A minibinder for tRNA N6-adenosine threonylcarbamoyltransferase

The target is tRNA N6-adenosine threonylcarbamoyltransferase from Bacteroidota.

Target sequence: MLLSEAESSVLLSHATALMPLIDNHLNKLNLTASDLNAVSVSSGPGSYTGLRIGVSTAKGICHALNIPLISVGSLHAAAWGLKELSGAAGSDLLIPLIDARRMEAFAAIYDSTLKEVRAPHPWIFDVESMDEFGDVRLFLGGSGAAKLKEMFADRDNVLFIDNELHRASFSCKIAFDKFCNSVFESTAYFEPDYGKDFVPGKPVVKGLK

Starting binder sequence: GIYLFNFGDDFKALLAFDLEDDEIVEPSSTKNYRVLDVYREDGEIVLEVESEDGEREIRVSSVEELFEVYRELAEES

Co-folded model of the target and the binder:
């Protein structure tokens, strides 16, 4: 059950505002950080800066409390949202999209039972991209979907879900399942998928790529 | 956003982050701090922090100290 949600109404830069916001959330519920059982972060793809801030903060808390770190893929959470909002069933497919550039998105394909059919990958779309699915119903949604509406407007089997897919309730079910099944990340070594953004890992500090 | 979840008796609270681009401001000051790495060493939590003036290391031994360090870095920005 979602206890509390705060979207930052103050724009963040690094660690300057994130910890005070977390502390506020906990205090509103008469909780402290020591009451936490796990921390979950997005594993991407997504904003380089956002993922970096989230991961470093999460690692700090997990190290300090000796509690597990959980990751939730951005497309996996979006697919859950597509399933809930579309009512997809049978041979229907769910195609969550995260905007990249031009006519490209990070995309995956899930079946109507939320099993992965095609792993997350960069996908460059053209008018023939959906031909491989024949007349199978396809539910598209996410930040990368809107730019495709005109391209597939004449395809009766391509349906768009316009609702926001970045909701806490979608990711929390995945995180809960991972907690219950002890599917945890290495707090020391976990790194997210930054997607199309530059990924300047620690070994590249000395000026290599 | 920042989310807190409670999942029954065995799981009191899950803290989750999913930060969007429009929640993030590009640093405009040479004093903006970035946390490069966080790890455990010799029973302490070590933060490697970067600013325009270089890197420094901050060590804490409790979650309370960790929150205070982040607050202090935020106030120095």
């Amino acid at each position: 059950m979602l206890l509390s949600e705060a979207e930052s109404s103050v724009l963040l830069s690094h660690a300057t505002a994130l910890m005070p916001l977390i502390d506020n959330h906990l205090n509103k519920l008469n909780l402290t950080a020591s009451d936490l059982n796990a921390v979950s972060v997005s594993s991407g793809p997504g904003s380089y800066t956002g993922l970096r801030i989230g991961v470093s903060t999460a690692k700090g808390i997990c190290h300090a409390l000796n509690i597990p770190l959980i990751s939730v893929g951005s497309l996996h959470a979006a697919a859950w949202g597509l399933k809930e909002l579309s009512g997809a069933a049978g041979s229907d497919l769910l195609i969550p999209l995260i905007d990249a550039r031009r006519m490209e998105a990070f995309a995956a394909i899930y079946d109507s039972t939320l099993k992965e059919v095609r792993a997350p990958h960069p996908w460059i779309f053209d008018v023939e991209s959906m031909d491989e699915f024949g007349d199978v119903r396809l539910f598209l949604g996410g930040s990368g979907a809107a730019k495709l509406k005109e391209m597939f407007a004449d395809r009766d089997n391509v349906l768009f879900i316009d609702n926001e897919l970045h909701r806490a309730s979608f990711s929390c079910k995945i995180a809960f399942d991972k907690f219950c099944n002890s599917v945890f990340e290495s707090t020391a070594y976990f790194e997210p998928d930054y997607g199309k953004d530059f990924v300047p890992g620690k070994p590249v500090v000395k000026g290599l790529k | 956003g920042i989310y807190l979840f409670n999942f029954g008796d065995d799981f009191k609270a899950l803290l989750a982050f999913d930060l969007e681009d429009d929640e993030i401001v590009e640093p405009s000051s040479t004093k903006n701090y970035r946390v490069l790495d966080v790890y455990r060493e010799d029973g302490e939590i070590v933060l490697e922090v970067e600013s325009e003036d270089g890197e420094r290391e901050i060590r804490v031994s409790s979650v309370e100290e960790l929150f205070e360090v982040y607050r202090e870095l935020a106030e120095e920005s």

Every structure and every effect on binding described here is predicted by computation, not measured.

The first variant carries V63→K in the binder's helix, where valine rests against target A33, A64 and L65. Applied to the starting design, the edit is predicted to be severely detrimental to binding. No reliable bound arrangement emerges, probably because a long, charged side chain is costly to bury among these nonpolar residues. The starting design remains the parent, the best design so far and the one on which the next variant is built.

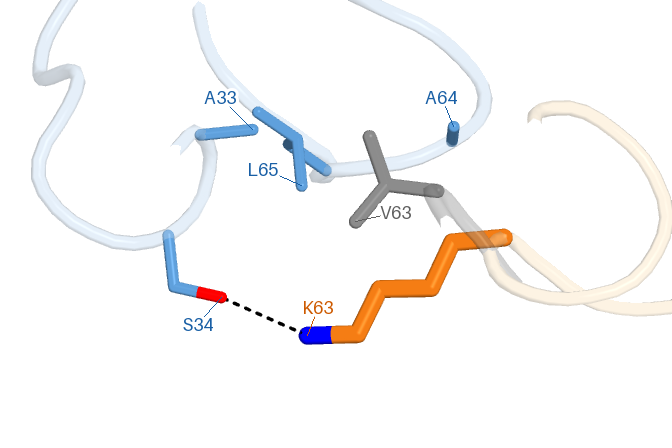
The V63→K site with target A33, S34, A64 and L65, showing the old side chain in gray, the new one in orange and the target's residues in blue. In every panel, a dashed line is a polar contact in that particular model; the description keeps to bonds found in a majority of the models.

Y3→E/L36→M/S62→E changes three binder positions. Y3, in the first strand, contacts target A168, while L36 in the third strand and S62 in a loop only graze target R52 and A64, respectively. Given these edits, the model expects greatly diminished binding, and it cannot place the binder with confidence. Trading an aromatic contact for a charge may be responsible, but no edit is tested alone. The parent stands.

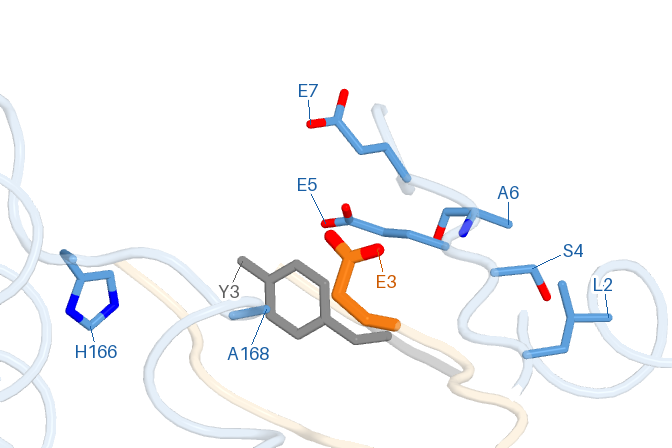
The Y3→E site, with target residues including L2, E5, H166 and A168.

L73→T replaces a helix leucine that just brushes target T16. If this edit is made, binding is likely to be far poorer, with no well-defined complex. So faint a contact does not explain the loss. Threonine, which branches close to the backbone, may instead weaken the binder's helix or its internal packing. Leucine stays.

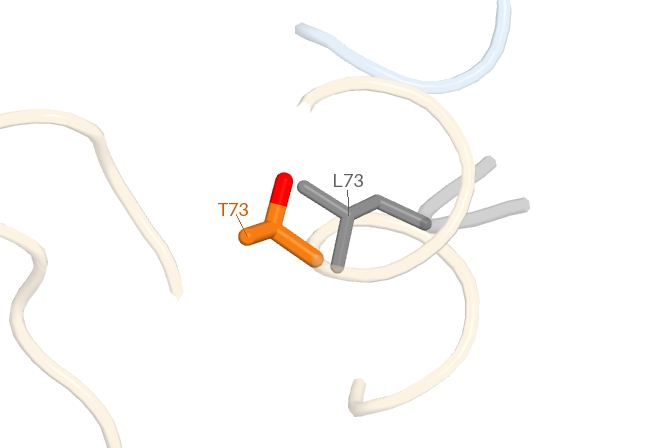
The L73→T site, with no target residue close enough to be drawn.

S29→G alters a binder loop residue that has no lasting contact with the target. Relative to the parent, the edit is predicted to make a better binder. Glycine makes no steady contact either, but binder K12 gains packing and a salt bridge with target D35, while binder L19 loses touch with target L12. The benefit seems indirect, perhaps arising from the wider range of backbone angles open to glycine. This variant becomes the parent.

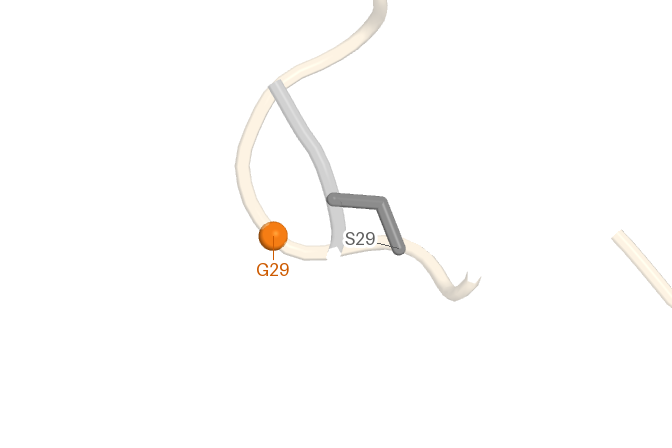
The S29→G site, with no target residue near enough to appear.

F5→H changes a first-strand ring that lies against target L2, E5, A168 and C172. In this binder, the edit is predicted to be detrimental. Histidine reaches the same residues, so the likely difference is chemical: its smaller, more polar ring is a poorer match for a mostly nonpolar patch. Phenylalanine is retained.

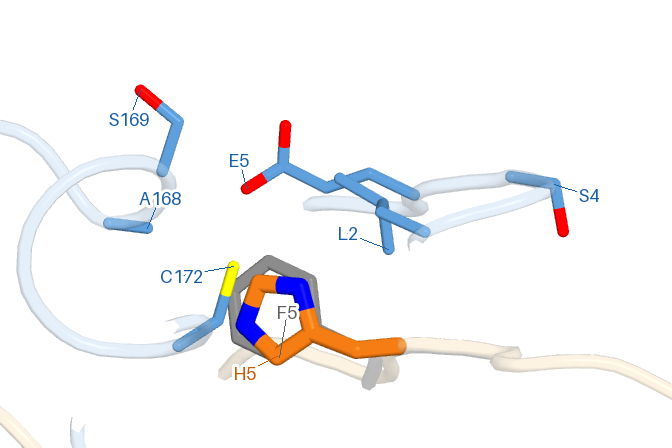
The F5→H site, with target residues including L2, E5, A168 and C172.

E41→G removes a third-strand side chain that does not consistently reach the target. Given this edit, the model expects diminished binding. Glycine likewise has no steady partner; elsewhere, binder L19 gains contact with target L12, and binder L66 loses target I61. These shifts offer no clear explanation, though glycine's flexibility may destabilize a strand. The edit is dropped.

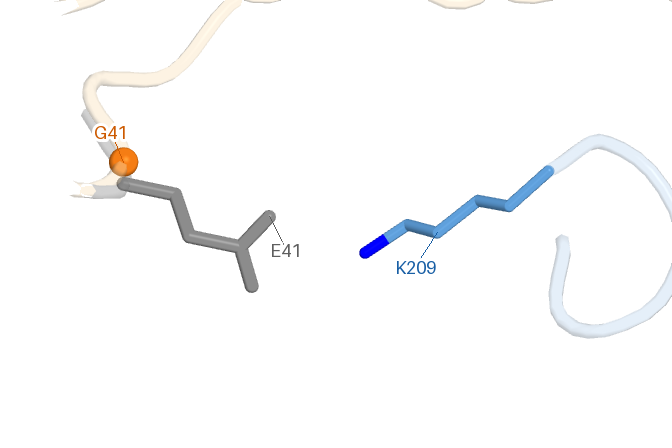
The E41→G site with target K209.

V63→I returns to the helix valine beside target A33, A64 and L65. With this edit, binding is likely to be better. Isoleucine keeps those neighbors and also reaches target I61, which binder L66 gives up. Among other adjustments, binder I2 gains target I22 as binder F67 loses it, and binder F17 loses a backbone hydrogen bond to target S42. Taken with the lysine result, this suggests a site that accepts a little more bulk provided it is nonpolar. This variant is the new parent.

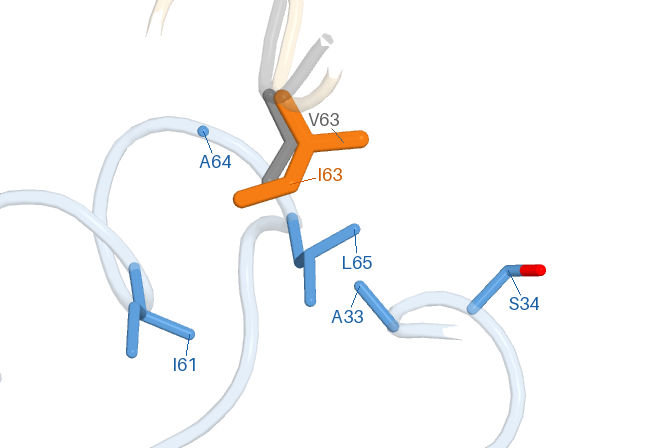
The V63→I site with target A33, S34, I61, A64 and L65.

F17→M/R34→E/L73→M spans the binder's second strand, third strand and helix. F17 contacts target L18, I22, V39, V41, G54, T57 and A58 and pairs its backbone with target S40. Binder R34 has no steady partner, and L73 now rests on target T16. Relative to the parent, the combination is predicted to make a better binder.

Binder M17 keeps target L18, G54, T57 and A58 and forms backbone hydrogen bonds with both S40 and S42 of the target. Binder E34 makes a salt bridge with target R52, and M73 stays against target T16. Flexible methionine may let the strand pair more fully, and the charge reversal puts an acid beside a positive target residue. At position 73, methionine suits a helix as leucine does and threonine does not. No single edit can be credited, and all three pass into the new parent.

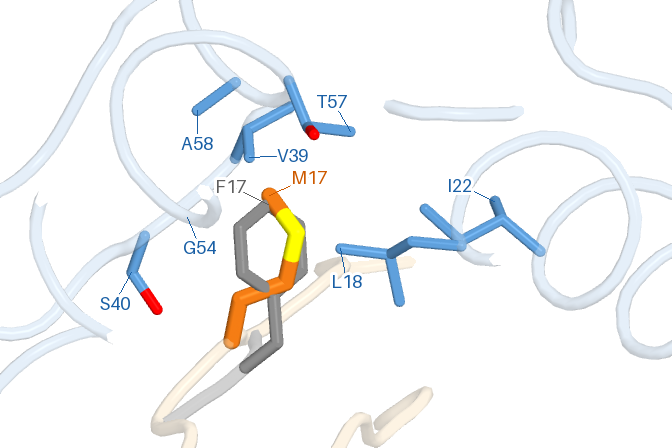
The F17→M site with target L18, I22, V39, S40, G54, T57 and A58.

D18→P replaces an aspartate at the end of the second strand that hydrogen-bonds to target H166. Applied to this parent, the edit is predicted to harm binding. Proline makes no lasting target contact, although binder R71 gains a hydrogen bond to target N24. With its constrained ring and missing amide hydrogen, proline may distort the strand beside the backbone pairing of binder M17. The parent is unchanged.

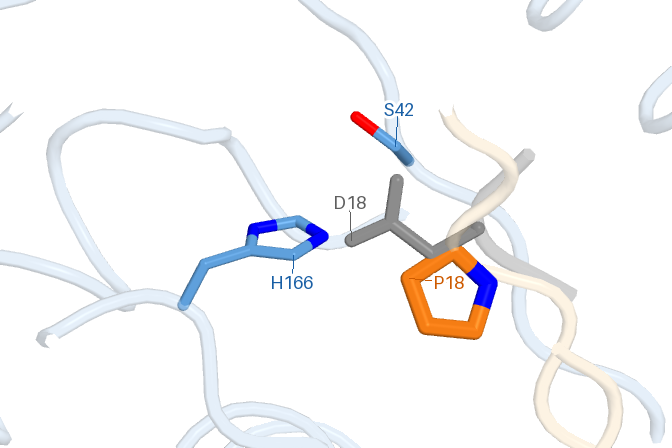
The D18→P site with target S42 and H166.

Y70→P changes a helix tyrosine that lies across target T16 and M19. Given this edit, the model expects sharply diminished binding and finds no dependable placement for the binder. Proline removes a broad contact surface and probably disrupts the helix as well. Tyrosine is kept.

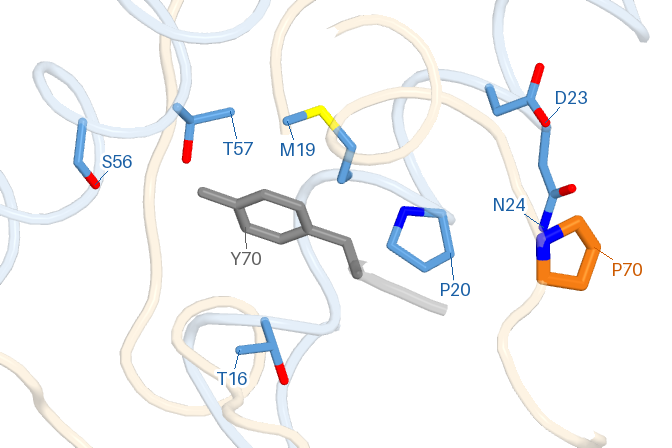
The Y70→P variant laid onto the earlier design's pose, with target residues including T16, M19, P20 and D23.

D18→N substitutes an amide for the acid that bonds to target H166. If this edit is made, binding is likely to be comparable. Asparagine only skims target S42 and H166, and binder E20 also loses its hydrogen bond to that histidine, while binder L19, V25 and E34 gain contacts with target L12, L11 and H14, respectively. The bonds to the histidine thus appear dispensable or replaceable, which supports a backbone explanation for the proline result. The parent keeps D18.

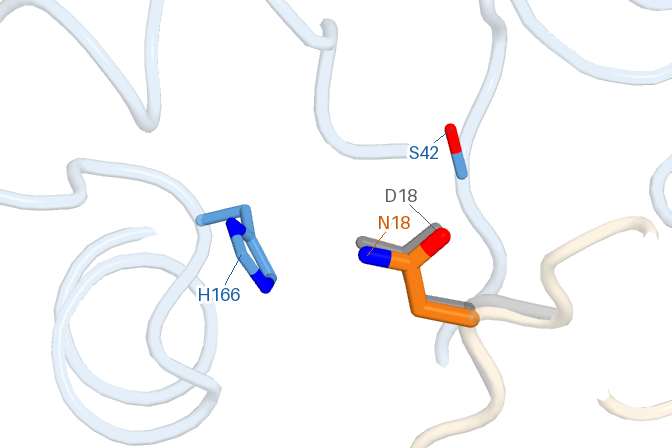
The D18→N site with target S42 and H166.

L15→A shortens a second-strand leucine that nestles among target I22, L36 and V39 while its backbone pairs with target A38 and S40. Relative to the parent, the edit is predicted to make a far poorer binder. Alanine is modelled with different partners, pairing with the backbone of target S4 and touching target E5. The leucine side chain probably anchors the strand in its original place, and it is retained.

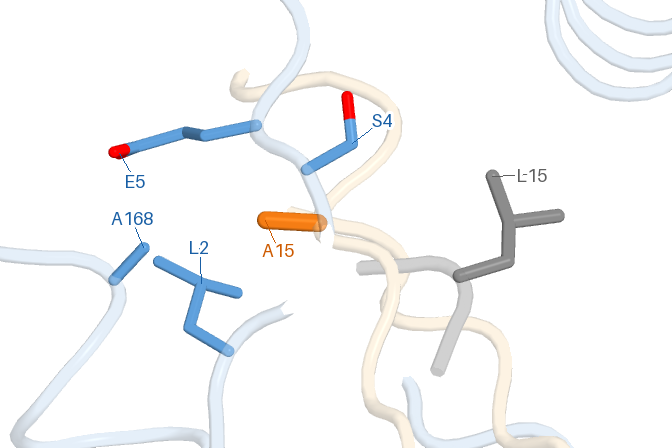
The L15→A site, with the old binder laid onto the new pose beside target L2, S4, E5 and A168.

Y70→V puts a small, branched side chain in place of the helix tyrosine covering target T16 and M19. The edit is predicted to be strongly detrimental, and no convincing complex results. Valine and proline both lack the ring's reach and both suit a helix poorly, so lost packing and a weakened helix are each plausible causes. The parent stands.

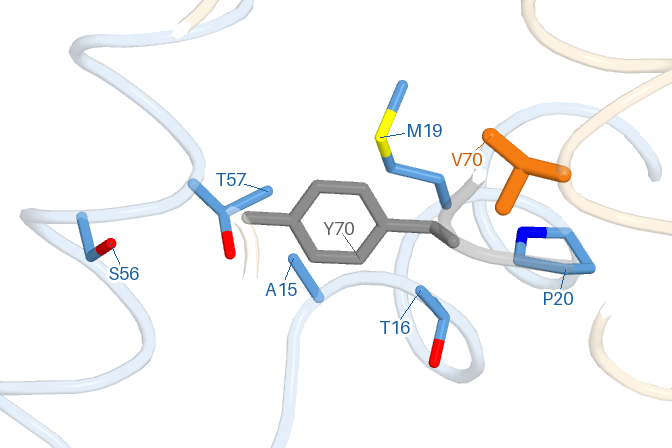
The Y70→V site, with target residues including T16, M19, S56 and T57.

A13→N enlarges a second-strand alanine that touches target L36 and hydrogen-bonds through its backbone to target N37. Given this edit, the model expects essentially unaltered binding. Asparagine keeps these contacts and adds hydrogen bonds to the backbone of target D35 and A38. The new bonds may only repay the cost of taking polar groups out of water. The edit is not carried forward.

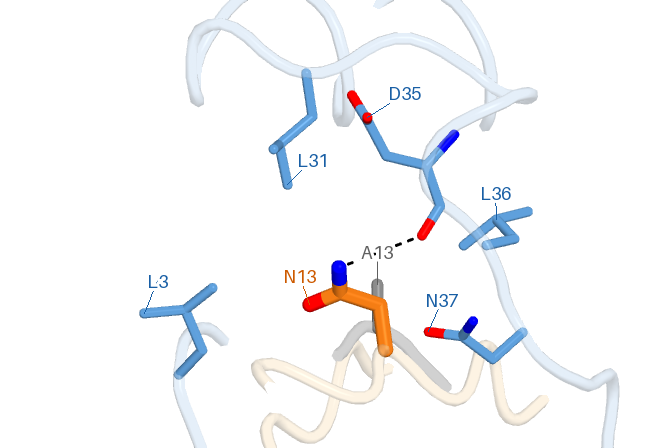
The A13→N site with target L3, L31, D35, L36 and N37.

V35→H replaces a third-strand valine in slight contact with target R52 and S56. With this edit, binding is likely to be poorer. Histidine meets target A15 and S56 and forms a backbone hydrogen bond to target R52, but neighboring binder E34 loses its packing against that arginine. The ring may crowd this region, or the strand may be less stable without valine. The parent keeps V35.

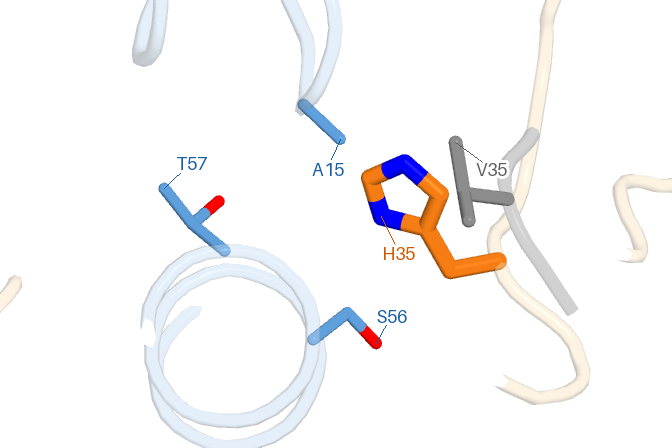
The V35→H site with target A15, S56 and T57.

L15→F introduces a ring where the binder's leucine sits among target I22, L36 and V39. Compared with the parent, the variant is predicted to be a much poorer binder. The binder shifts, F15 lies against target A6 and H25, and binder L4 and F5 lose some of their contacts. Since alanine is also disfavored, the site appears to select for size and shape as well as nonpolar character. Leucine stays.

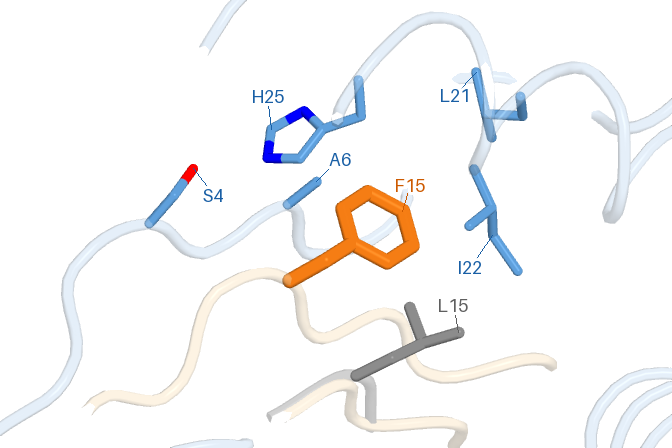
The L15→F site, with the old binder laid onto the new pose beside target S4, A6, L21, I22 and H25.

Y39→F removes the hydroxyl from a third-strand tyrosine that grazes target H63. Applied to this binder, the edit is predicted to be neutral. Phenylalanine makes the same glancing contact, suggesting that the hydroxyl contributes little. The parent is retained.

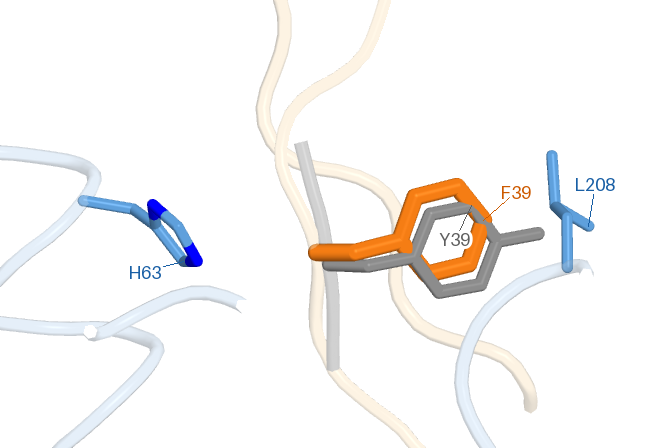
The Y39→F site with target H63 and L208.

D18→E/E23→L/E26→L alters the end of the binder's second strand and the following loop. D18 hydrogen-bonds to target H166, E23 does so to target S8, and E26 lightly touches target S13. Given these edits, the model expects diminished binding. Binder E18 forms a salt bridge with target R167 and a hydrogen bond to target S171, L23 pairs its backbone with target L12, and L26 still only brushes target S13. Binder E20 loses its bond to target H166, but that also happens with the neutral D18→N. The contacts do not explain the decline, and the edits cannot be judged separately. None is kept.

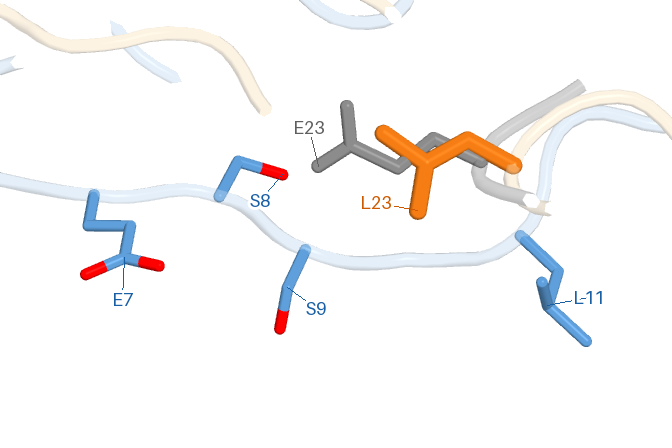
The E23→L site with target E7, S8, S9 and L11.

The best design overall carries F17→M/S29→G/R34→E/V63→I/L73→M. It is predicted to bind far better than the starting design, and its interface is modelled with confidence.

Final binder sequence: GIYLFNFGDDFKALLAMDLEDDEIVEPSGTKNYEVLDVYREDGEIVLEVESEDGEREIRVSSIEELFEVYREMAEES

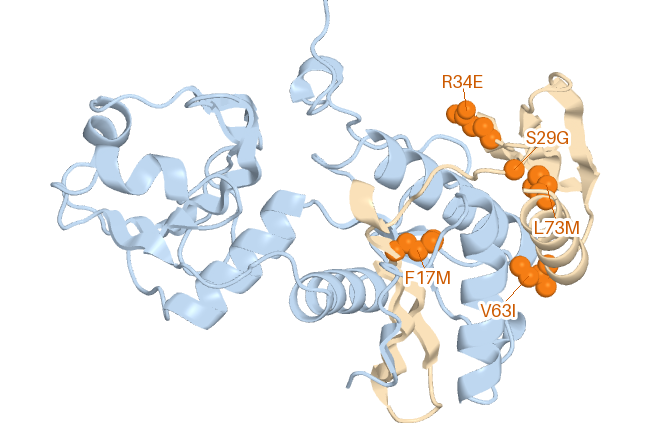
The whole final complex, with the target in pale blue, the binder in pale orange and the side chains that differ from the start as orange spheres.

The predictions favor a binder that pairs its strands with the target's backbone and supports that pairing with well-fitted nonpolar side chains. Binder I2, L4 and N6 pair with the target's N-terminal segment, while binder A13, L15 and M17 pair along target N37 to S42. Position 15 favors leucine over both alanine and phenylalanine, and position 5 favors a nonpolar ring over histidine. On the binder's helix, the preferred residues are isoleucine at 63, against target A33, I61, A64 and L65, and tyrosine at 70, over target T16 and M19, with a helix-compatible leucine or methionine at 73. Glycine is favored at loop position 29. Methionine at 17 and a glutamate at 34 facing target R52 are supported only as a combination with M73.

The predictions disfavor lysine at binder position 63, proline at 18 or 70, valine at 70, threonine at 73, and histidine at 35 or glycine at 41 in the third strand. They tolerate asparagine at 13 or 18 and phenylalanine at 39. Extra hydrogen bonds and salt bridges do not by themselves ensure better predicted binding, which appears to depend more on preserving the binder's strands and helix and the fit of its nonpolar side chains.